Substitutions in an antibody Fv designed against CheD

The target was a probable chemoreceptor glutamine deamidase, CheD, from Gammaproteobacteria: MQSGSEVDHFATHRFFDSRFNMETVKVLPGEFYASGNDEMVTTLLGSCVAVCLYDEEAHVGGMNHFLLPEQEQTSEFLLSTSARYGVHSMELLINHLIKIGGRRNHLSAKVFGGASVLSSNISNVGENNVRFTKCYLNNEGIPVTGLDVYEDCPRRVNFFPATGRVLMKRLKPRKDNKLVEQELGYKRSISSDSGFSGDVDLF

The starting design was an antibody Fv: VH: EVQLVQSGAEVKKPGASVKVSCKASGYTFTSYPIHWVRQAPGQGLEWMGRIDPEDGSTNYAQKFQGRVTMTRDTSISTAYMELSRLRSDDTAVYYCARANGQYWGQGTLVTVSS VL: QSVLTQPPSVSEAPRQRVTISCSGSSSNIRHKLIHWYQQLPGKAPKLLIYYDDIRPAGVSDRFSGSKSGTSASLAISGLQSEDEADYYCAAYDDGPHSLVFGGGTKLTVL

Computed backbone of the complex, before any changes:
């Protein structure tokens, strides 16, 4: 196992959000965060997917942020090479939730993102990320209890891990395209690693 | 291969109880919830409740609260549904299903008649 | 309060396409995920579609699911006589451990 352990992908950007009057952790592409603390976890999504997991018995939750590095044309989504990155992101989040007192059979999920902000008119990168997520959660027996996915709008997700509450806002497309540039950079970084000899830096 | 095999049909009188079993194979029994769903003759599907086989925790539909008990025995990978104080309108086929219902038991007909 | 409403019956000719709807209270179904089951006469239900639009392995691509606004739909193309069955939508209730079924739709292939 390379240095892609939970330490390397655990979100560390912490700040105080004055609008919510709360300590907040920002989850960047390839990262995750989980806790039972009274705090907010935030992320900005274009074509990437965020999965919010919550255990209502243990009062712990977490959120990740990922996309698949390449498109697969296999009927077995979870067996594809690109699906490996999504599986890793989900395993990091679930394993950490278990470590802090969660139980796998008590988890429920809410799924966000997968917008068409990177693709031209042919490939549905966002749609494929969501489809992987649905397949994965079904295979793991984790019920999905809410979602807001697809379409062409960016999303801000604010997740409260101690309660499982999610506040989601669909955003207006920005003229400066900063989100698109960030996601293209992320996609290039994980796509250039796939199929290379040597170390793969998974988020 | 995942299988859910249920106990056989039963005929009961009003006021009795019935306990239906659902034996799981082909997967890790404790990793997925088991739902119980019934279907009266000519009627639709009705959710009764579910059990987490890992710790035995349950959630029951309000209609059955106080009459239904769901249990499991992890040593033999078997879930159970017991319905007490049977009435004629409890006549139905009772199904177990794993998680989202990708796998269902074959159904158990319970007939309640005097 | 989760109530899933389906038409009691639909019919269509062989080799045609039919759509079965599933609706709930307006805001509930928009954020919920819908599953679809087929029940042939005398048989246990069979999962056709989960999480709105995912087809499990072994289910024909003649079956597809979608969700728009407050309504979910199951579409069946290339209708065959063996498609005559009852079709149910289902969703998790407001709690992650409760399940609600629609009333069911009887499909007749004329």
């Amino acid at each position: 196992m390379q240095s892609g352990s939970e330490v390397d992908h655990f979100a560390t950007h912490r700040f105080f959000d004055s609008r919510f009057n709360m300590e907040t952790v920002k989850v960047l592409p390839g990262e995750f965060y989980a806790s039972g603390n009274d705090e907010m976890v935030t992320t900005l999504l274009g074509s990437c997917v965020a999965v919010c997991l919550y255990d209502e018995e243990a009062h712990v939750g977490g959120m990740n942020h990922f996309l698949l590095p390449e498109q697969e044309q296999t009927s077995e989504f979870l067996l594809s090479t690109s699906a490996r990155y999504g599986v890793h992101s989900m395993e990091l989040l679930i394993n950490h939730l278990i470590k802090i007192g969660g139980r796998r059979n008590h988890l429920s999920a809410k799924v966000f993102g997968g917008a068409s902000v990177l693709s031209s008119n042919i490939s549905n990168v966002g749609e494929n990320n969501v489809r992987f997520t649905k397949c994965y959660l079904n295979n793991e027996g984790i019920p999905v209890t809410g979602l807001d996915v697809y379409e062409d709008c960016p999303r801000r997700v604010n997740f409260f891990p101690a309660t499982g509450r999610v506040l989601m806002k669909r955003l207006k497309p920005r003229k400066d395209n900063k989100l698109v540039e960030q996601e293209l950079g992320y996609k290039r970084s994980i796509s250039s690693d796939s199929g290379f000899s040597g170390d793969v830096d998974l988020f | 291969e995942v299988q859910l095999v249920q106990s056989g049909a039963e005929v009961k009188k009003p006021g009795a109880s019935v306990k239906v079993s659902c034996k799981a194979s082909g997967y890790t029994f404790t990793s997925y919830p088991i739902h119980w769903v019934r279907q009266a003759p000519g009627q639709g599907l009705e959710w009764m409740g579910r059990i987490d086989p890992e710790d035995g925790s349950t959630n029951y539909a309000q209609k059955f609260q106080g009459r239904v008990t769901m249990t499991r025995d992890t040593s033999i990978s078997t879930a159970y549904m017991e319905l007490s104080r049977l009435r004629s309108d409890d006549t139905a086929v009772y199904y177990c299903a794993r998680a989202n219902g990708q796998y269902w038991g074959q159904g158990t007909l319970v007939t309640v008649s005097s | 309060q989760s109530v899933l409403t389906q038409p009691p019956s639909v019919s269509e000719a062989p080799r045609q396409r039919v759509t079965i709807s599933c609706s709930g209270s307006s805001s509930n179904i928009r954020h919920k995920l819908i599953h679809w089951y087929q029940q042939l006469p005398g048989k246990a239900p069979k999962l056709l579609i989960y999480y709105d639009d995912i087809r499990p392995a072994g289910v024909s691509d003649r079956f597809s699911g979608s969700k728009s606004g407050t309504s979910a739909s199951l579409a069946i193309s290339g209708l065959q006589s063996e498609d005559e069955a009852d079709y149910y939508c289902a969703a998790y209730d407001d709690g992650p451990h409760s399940l609600v079924f629609g009333g069911g739709t009887k499909l007749t292939v004329l």

Heavy-chain residues carry the prefix H:, light-chain residues L:, and target residues no prefix; numbering runs sequentially along each chain. Nothing here was measured, and every structure and outcome is a computed prediction.

The site centred on a target helix bearing Lys134 and Asn138, and on the loop and strand that follow it, from Gly141 to Asp148. Beside these lay a polar patch formed by Arg103, Asn105 and His106. In the starting model, CDR-H2 hydrogen bonded to that patch, CDR-L2 and the adjoining framework rested on the helix, CDR-L1 ran along the strand, and CDR-L3 touched Pro143 and Ser108. Each variant was compared with the template, meaning the best design up to that point.

The first variant carried L:p.Asp93Gly in CDR-L3, and as far as binding the target went, it was predicted to be beneficial. Neither aspartate nor glycine made a steady contact with the target, but nearby L:His97 began to pack against His106. Glycine removes a charge and allows backbone angles that other residues find difficult, so the loop may have settled more comfortably. This variant became the template.

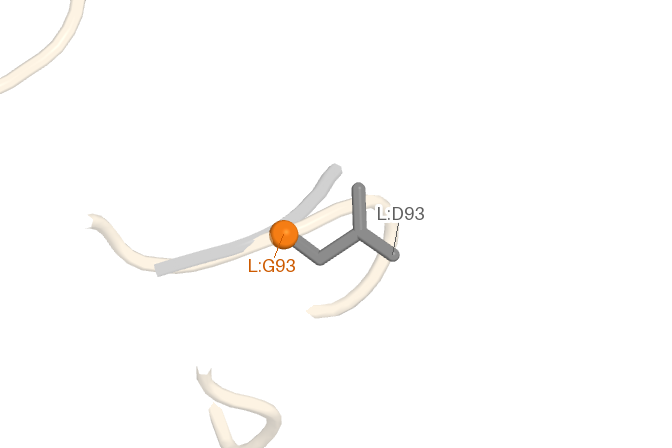
The site of L:p.Asp93Gly, with the old side chain in gray and the new residue in orange; target residues, blue in these close-ups, are too distant to appear here. Here and below, any dashes link polar atoms that lie close in one sampled model; the text goes by what most predictions agree on, which may be fewer bonds.

In a word, the prediction for H:p.Glu54Asp, in CDR-H2, was neutral. The glutamate had only grazed Asn105, whereas the shorter aspartate formed a salt bridge with Arg103. An exposed ion pair often gains little, because both partners must give up favourable contacts with water, and that may have applied here. The template kept its glutamate.

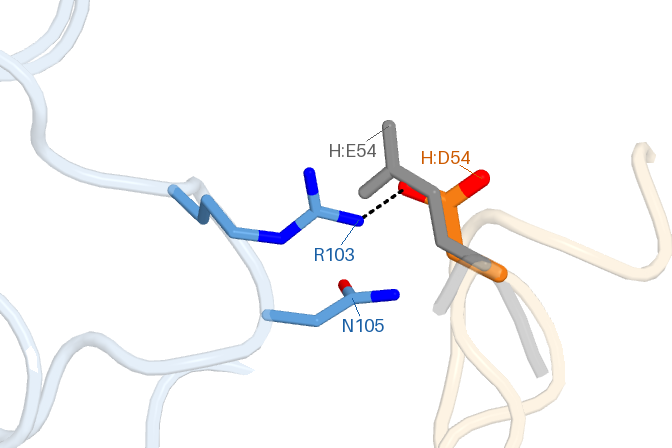
H:p.Glu54Asp, shown with target residues Arg103 and Asn105.

Back in CDR-L3, L:p.Ser98Ala left the modelled binder no more or less sticky, and it was not kept. Neither residue engaged the target steadily. The packing of L:His97 on His106 disappeared at no evident cost, which suggests that this contact alone did not account for the benefit of L:Gly93.

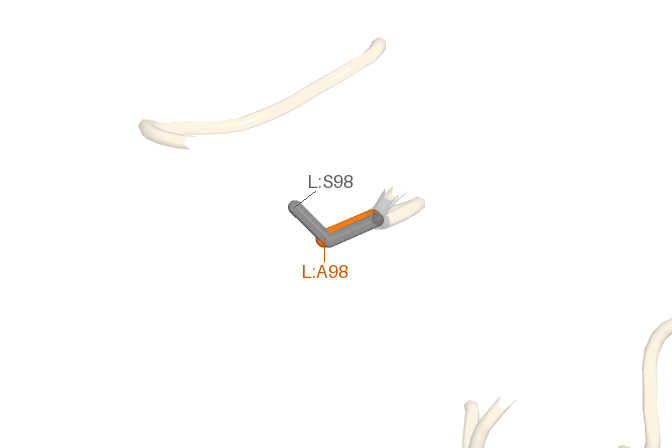
The site of L:p.Ser98Ala, with no target residue near enough to be drawn.

For predicted binding, L:p.Arg30Thr in CDR-L1 was neutral. The arginine had formed a salt bridge with Asp148 in the starting design, but in the template its only notable feature was its closeness to the like-charged Arg170. Threonine removed that potential repulsion and made no steady contact of its own. The repulsion was probably mild, and the template stayed as it was.

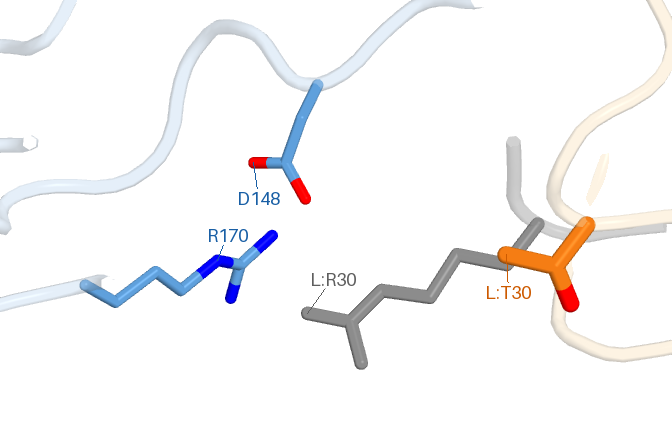
L:p.Arg30Thr, shown with target residues Asp148 and Arg170.

The computed verdict on the charge reversal H:p.Glu54Arg was also neutral. Like the glutamate, the arginine merely brushed Asn105. Elsewhere, H:Asp55 stopped packing on Arg103, and L:Leu33 on Thr145. With both acids and a base performing alike, charge at this heavy-chain position seemed to matter little, and the substitution was set aside.

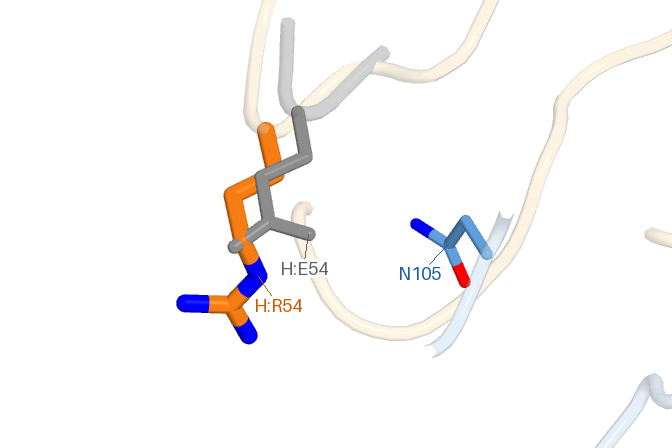
H:p.Glu54Arg, shown with target residue Asn105.

L:p.Tyr92Val, in CDR-L3, made the binder neither more nor less sticky in the prediction. The tyrosine ring had lain against Pro143 and Thr145, while the smaller valine only skimmed these residues and Val144. H:Tyr32 also lost its packing on Gly141, L:His31 lost its packing on Asp148, and L:Arg30 no longer sat near Arg170. The contacts do not explain why this thinner interface did equally well. The tyrosine stayed.

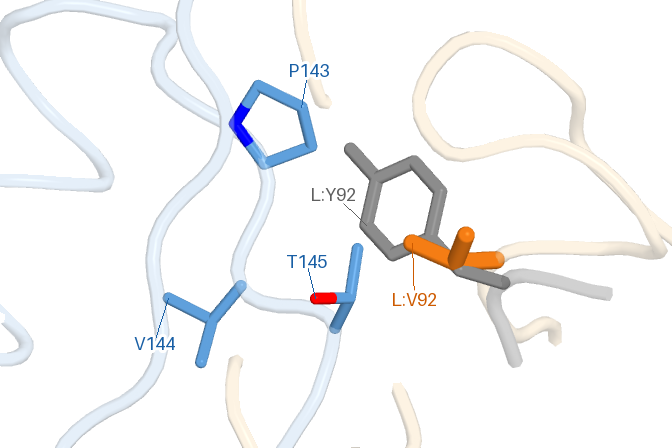
L:p.Tyr92Val, shown with target residues Pro143, Val144 and Thr145.

Where binding was concerned, L:p.Tyr92Phe was likewise predicted to be neutral and was not adopted. Phenylalanine, which lacks only the hydroxyl, still packed on Pro143 but no longer on Thr145, and L:Leu33 lost touch with Thr145 too. Taken with the valine result, this implied that neither the hydroxyl nor the ring was essential.

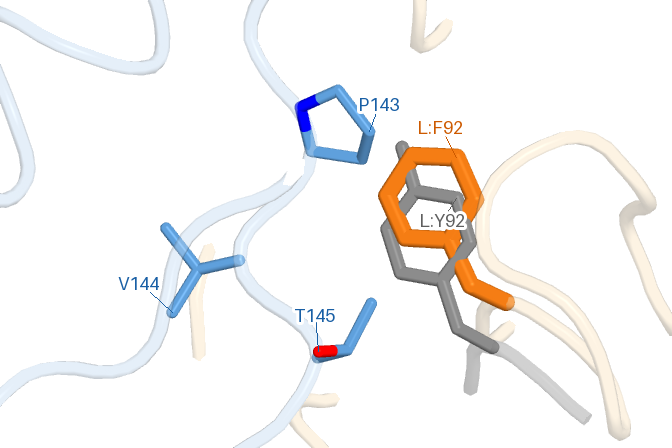
L:p.Tyr92Phe, shown with target residues Pro143, Val144 and Thr145.

The one-word summary of L:p.Asp52Thr, in CDR-L2, was neutral, as modelled. The aspartate had been at the margin of Lys134 and Leu147, and threonine had no steady partner. In neighbouring CDR-L1, L:His31 lost a hydrogen bond to the Leu147 backbone and its packing on Asp148, while L:Arg30 was no longer close to Arg170. These changes may have been minor or may have offset one another. The template was unchanged.

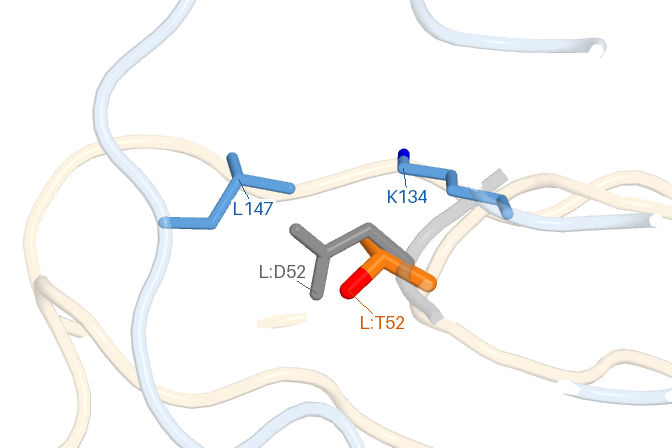
L:p.Asp52Thr, shown with target residues Lys134 and Leu147.

L:p.Tyr50His, in the framework just before CDR-L2, rendered the binder less sticky in the model and was dropped. Tyrosine had packed on Cys135 and Asn138 of the helix. The smaller, more polar histidine packed on Asn138 and hydrogen bonded to it, but no longer reached Cys135. H:Asn100 in CDR-H3 traded its hydrogen bond with the Asn138 side chain for one with the backbone, L:Asp53 lost its bond to Tyr150, and H:Pro33 gained packing on Asn105. The new interactions apparently did not make up for disturbing the arrangement around the helix.

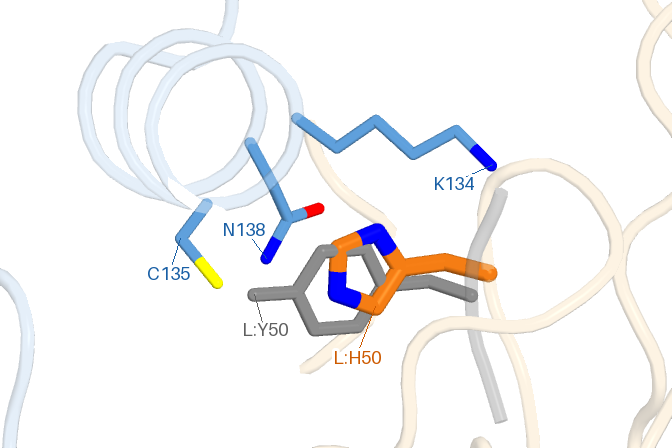
L:p.Tyr50His, shown with target residues Lys134, Cys135 and Asn138.

In terms of expected binding, H:p.Ser57Asn in CDR-H2 was neutral. Serine had hydrogen bonded to His106, whereas asparagine came only into glancing contact with it and with the target's Glu57. His106 also had H:Asp52 and H:Asp55 as partners, which may have made the serine's bond dispensable. The template retained serine.

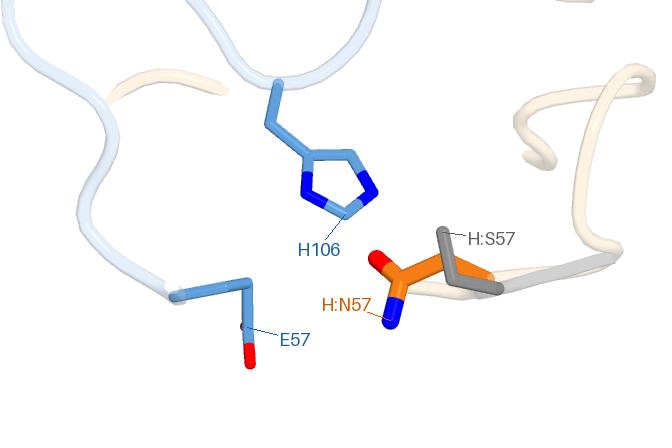
H:p.Ser57Asn, shown with target residues Glu57 and His106.

Neutral was the word for the predicted effect of L:p.Arg30Leu. Like threonine, leucine removed the positive charge near Arg170 and found no steady contact. Next door, L:His31 lost its hydrogen bonds to the Leu147 backbone and its packing on Asp148. Charged, polar and hydrophobic residues had now fared similarly here, so the position appeared permissive, and arginine remained.

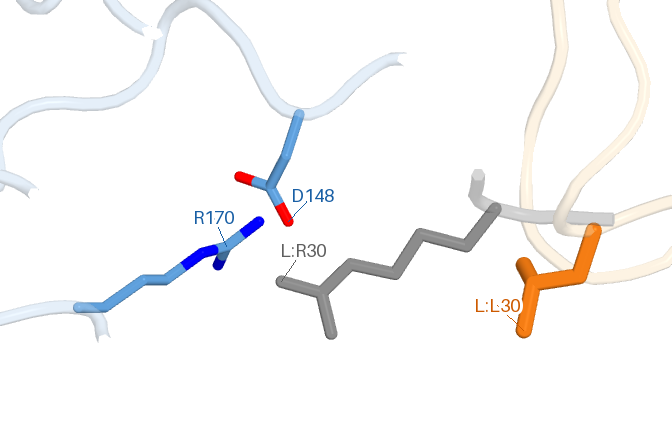
L:p.Arg30Leu, shown with target residues Asp148 and Arg170.

With L:p.Pro96Ile in CDR-L3, the binder was predicted to be less sticky. Proline had packed on Ser108, and isoleucine kept that contact while extending to Pro143 and Thr145. H:Glu54 gained a salt bridge with Arg103, although L:His97 came away from His106. Broader contact therefore did not mean a better design. Proline restricts the backbone, so it may have been holding the loop in a useful shape, and it stayed in the template.

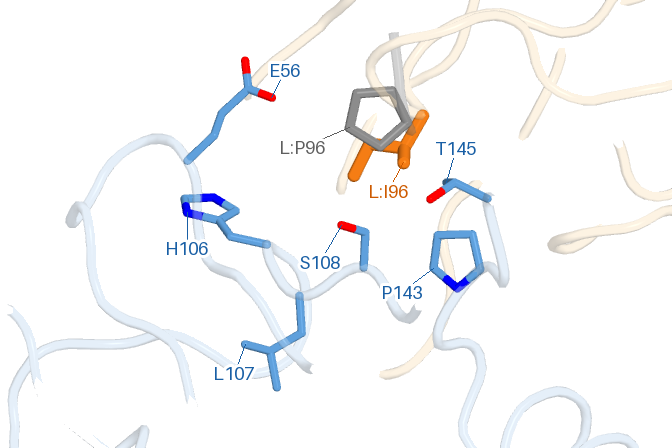
L:p.Pro96Ile, shown with target residues Glu56, His106, Leu107, Ser108, Pro143 and Thr145.

As for binding, L:p.Tyr50Phe was computed to be neutral and was not carried forward. Phenylalanine packed on Asn138 but, like histidine, gave up Cys135. Unlike histidine, it left the surrounding contacts intact. Neither the tyrosine hydroxyl nor the Cys135 contact thus seemed necessary, provided a six-membered ring occupied the position.

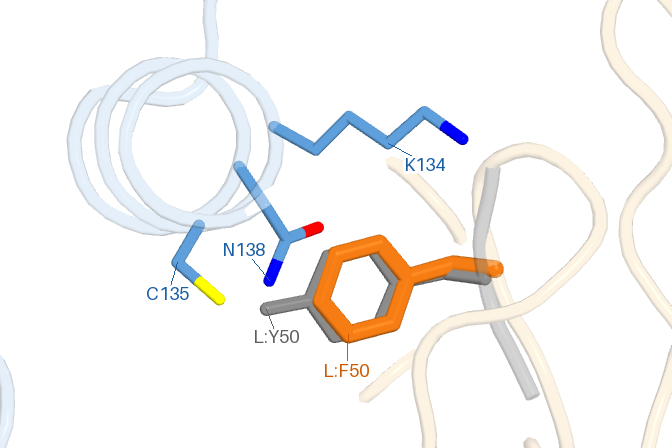
L:p.Tyr50Phe, shown with target residues Lys134, Cys135 and Asn138.

Put in a word, the prediction for L:p.Tyr50Trp was worse, and the template kept tyrosine. The bulkier ring packed on Asn138 but not Cys135. H:Asn100 now packed against Asn138 instead of hydrogen bonding to it, and L:Leu33 lost Thr145 and Gly146. New contacts of H:Pro33 with Asn105 and of L:His31 with Asp148 did not compensate. Histidine and tryptophan had both broken the bond from H:Asn100 to the Asn138 side chain, while phenylalanine had spared it, so the ring's fit probably mattered for preserving that pairing.

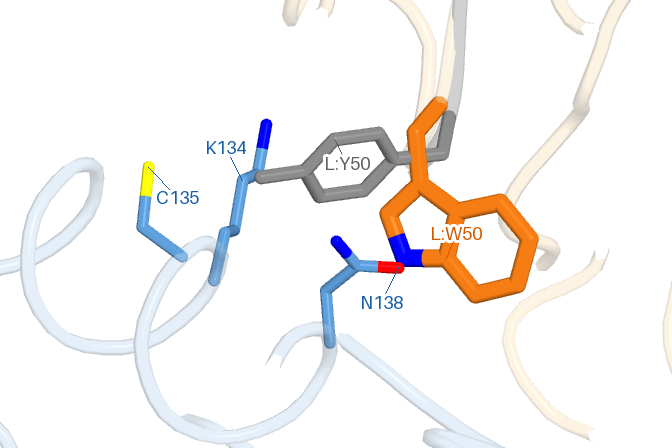
L:p.Tyr50Trp, shown with target residues Lys134, Cys135 and Asn138.

L:p.Leu33Ala, in CDR-L1, made the modelled binder stickier toward the target. Leucine had spread across Val144, Thr145, Gly146 and Leu147, whereas alanine packed only on Val144 and Leu147. Its neighbours gained contacts: L:His31 hydrogen bonded to Asp148, L:Tyr50 packed on Lys134, and L:Tyr51 packed on Leu137. The leucine may have acted as a spacer, so that trimming it let the light chain sit closer to both strand and helix. This variant became the template.

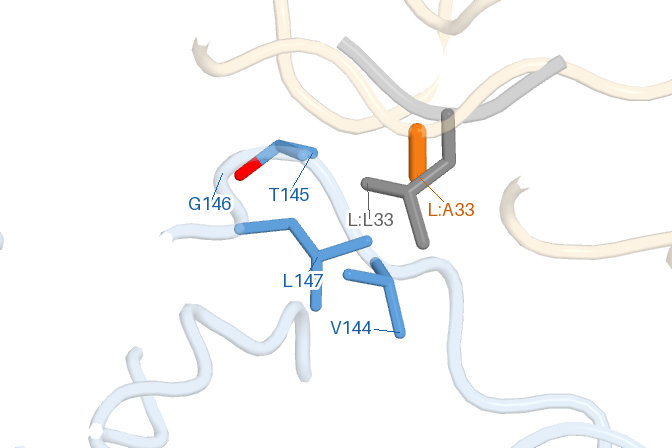
L:p.Leu33Ala, shown with target residues Val144, Thr145, Gly146 and Leu147.

The best design overall combined L:p.Asp93Gly and L:p.Leu33Ala. It was predicted to be far better than the starting design, and its interface was modelled with confidence.

Its sequence was: VH: EVQLVQSGAEVKKPGASVKVSCKASGYTFTSYPIHWVRQAPGQGLEWMGRIDPEDGSTNYAQKFQGRVTMTRDTSISTAYMELSRLRSDDTAVYYCARANGQYWGQGTLVTVSS VL: QSVLTQPPSVSEAPRQRVTISCSGSSSNIRHKAIHWYQQLPGKAPKLLIYYDDIRPAGVSDRFSGSKSGTSASLAISGLQSEDEADYYCAAYGDGPHSLVFGGGTKLTVL

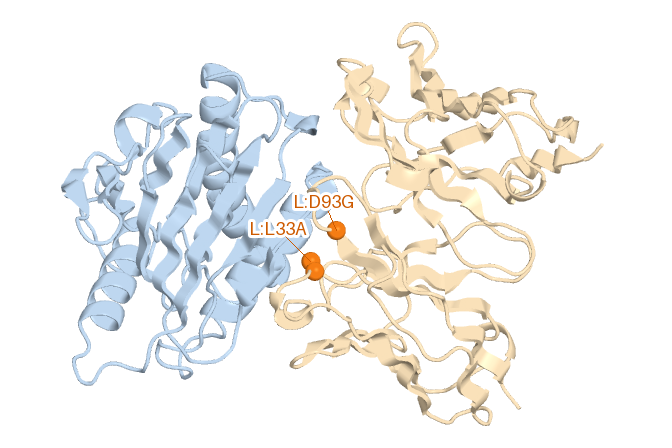
The whole final complex, with the target in pale blue, the binder in pale orange, and the changes L:p.Asp93Gly and L:p.Leu33Ala marked as orange spheres.

For this target, the predictions favoured a close fit against the helix and strand. That meant tyrosine or phenylalanine at L:50, with H:Asn100 hydrogen bonded to the Asn138 side chain, and a small residue, alanine, at L:33 facing Val144 and Leu147. In CDR-L3 they favoured glycine at L:93 and proline at L:96, plausibly for the loop's shape.

Other residues carried much of the modelled interface but were never substituted, so their importance is inferred from contacts alone. The aromatic L:Tyr51 lay on the helix and bonded to the backbone of Ile142 and Val144. The acidic L:Asp53 paired with Lys134 and Tyr150, the hydrophobic L:Ile54 packed on Arg131 and Lys134, and L:His31 engaged Leu147 and Asp148. On the heavy chain, H:Asp52 and H:Asp55 supplied acidic partners for the patch of Arg103, Asn105 and His106, while H:Tyr32 bonded to the Asn139 backbone.

Positions H:54, H:57, L:30, L:52, L:92 and L:98 tolerated the replacements tried but gained nothing from them. The predictions argued against histidine or tryptophan at L:50, isoleucine at L:96, and the bulk of leucine at L:33, even where such a residue offered an extra hydrogen bond or wider packing of its own.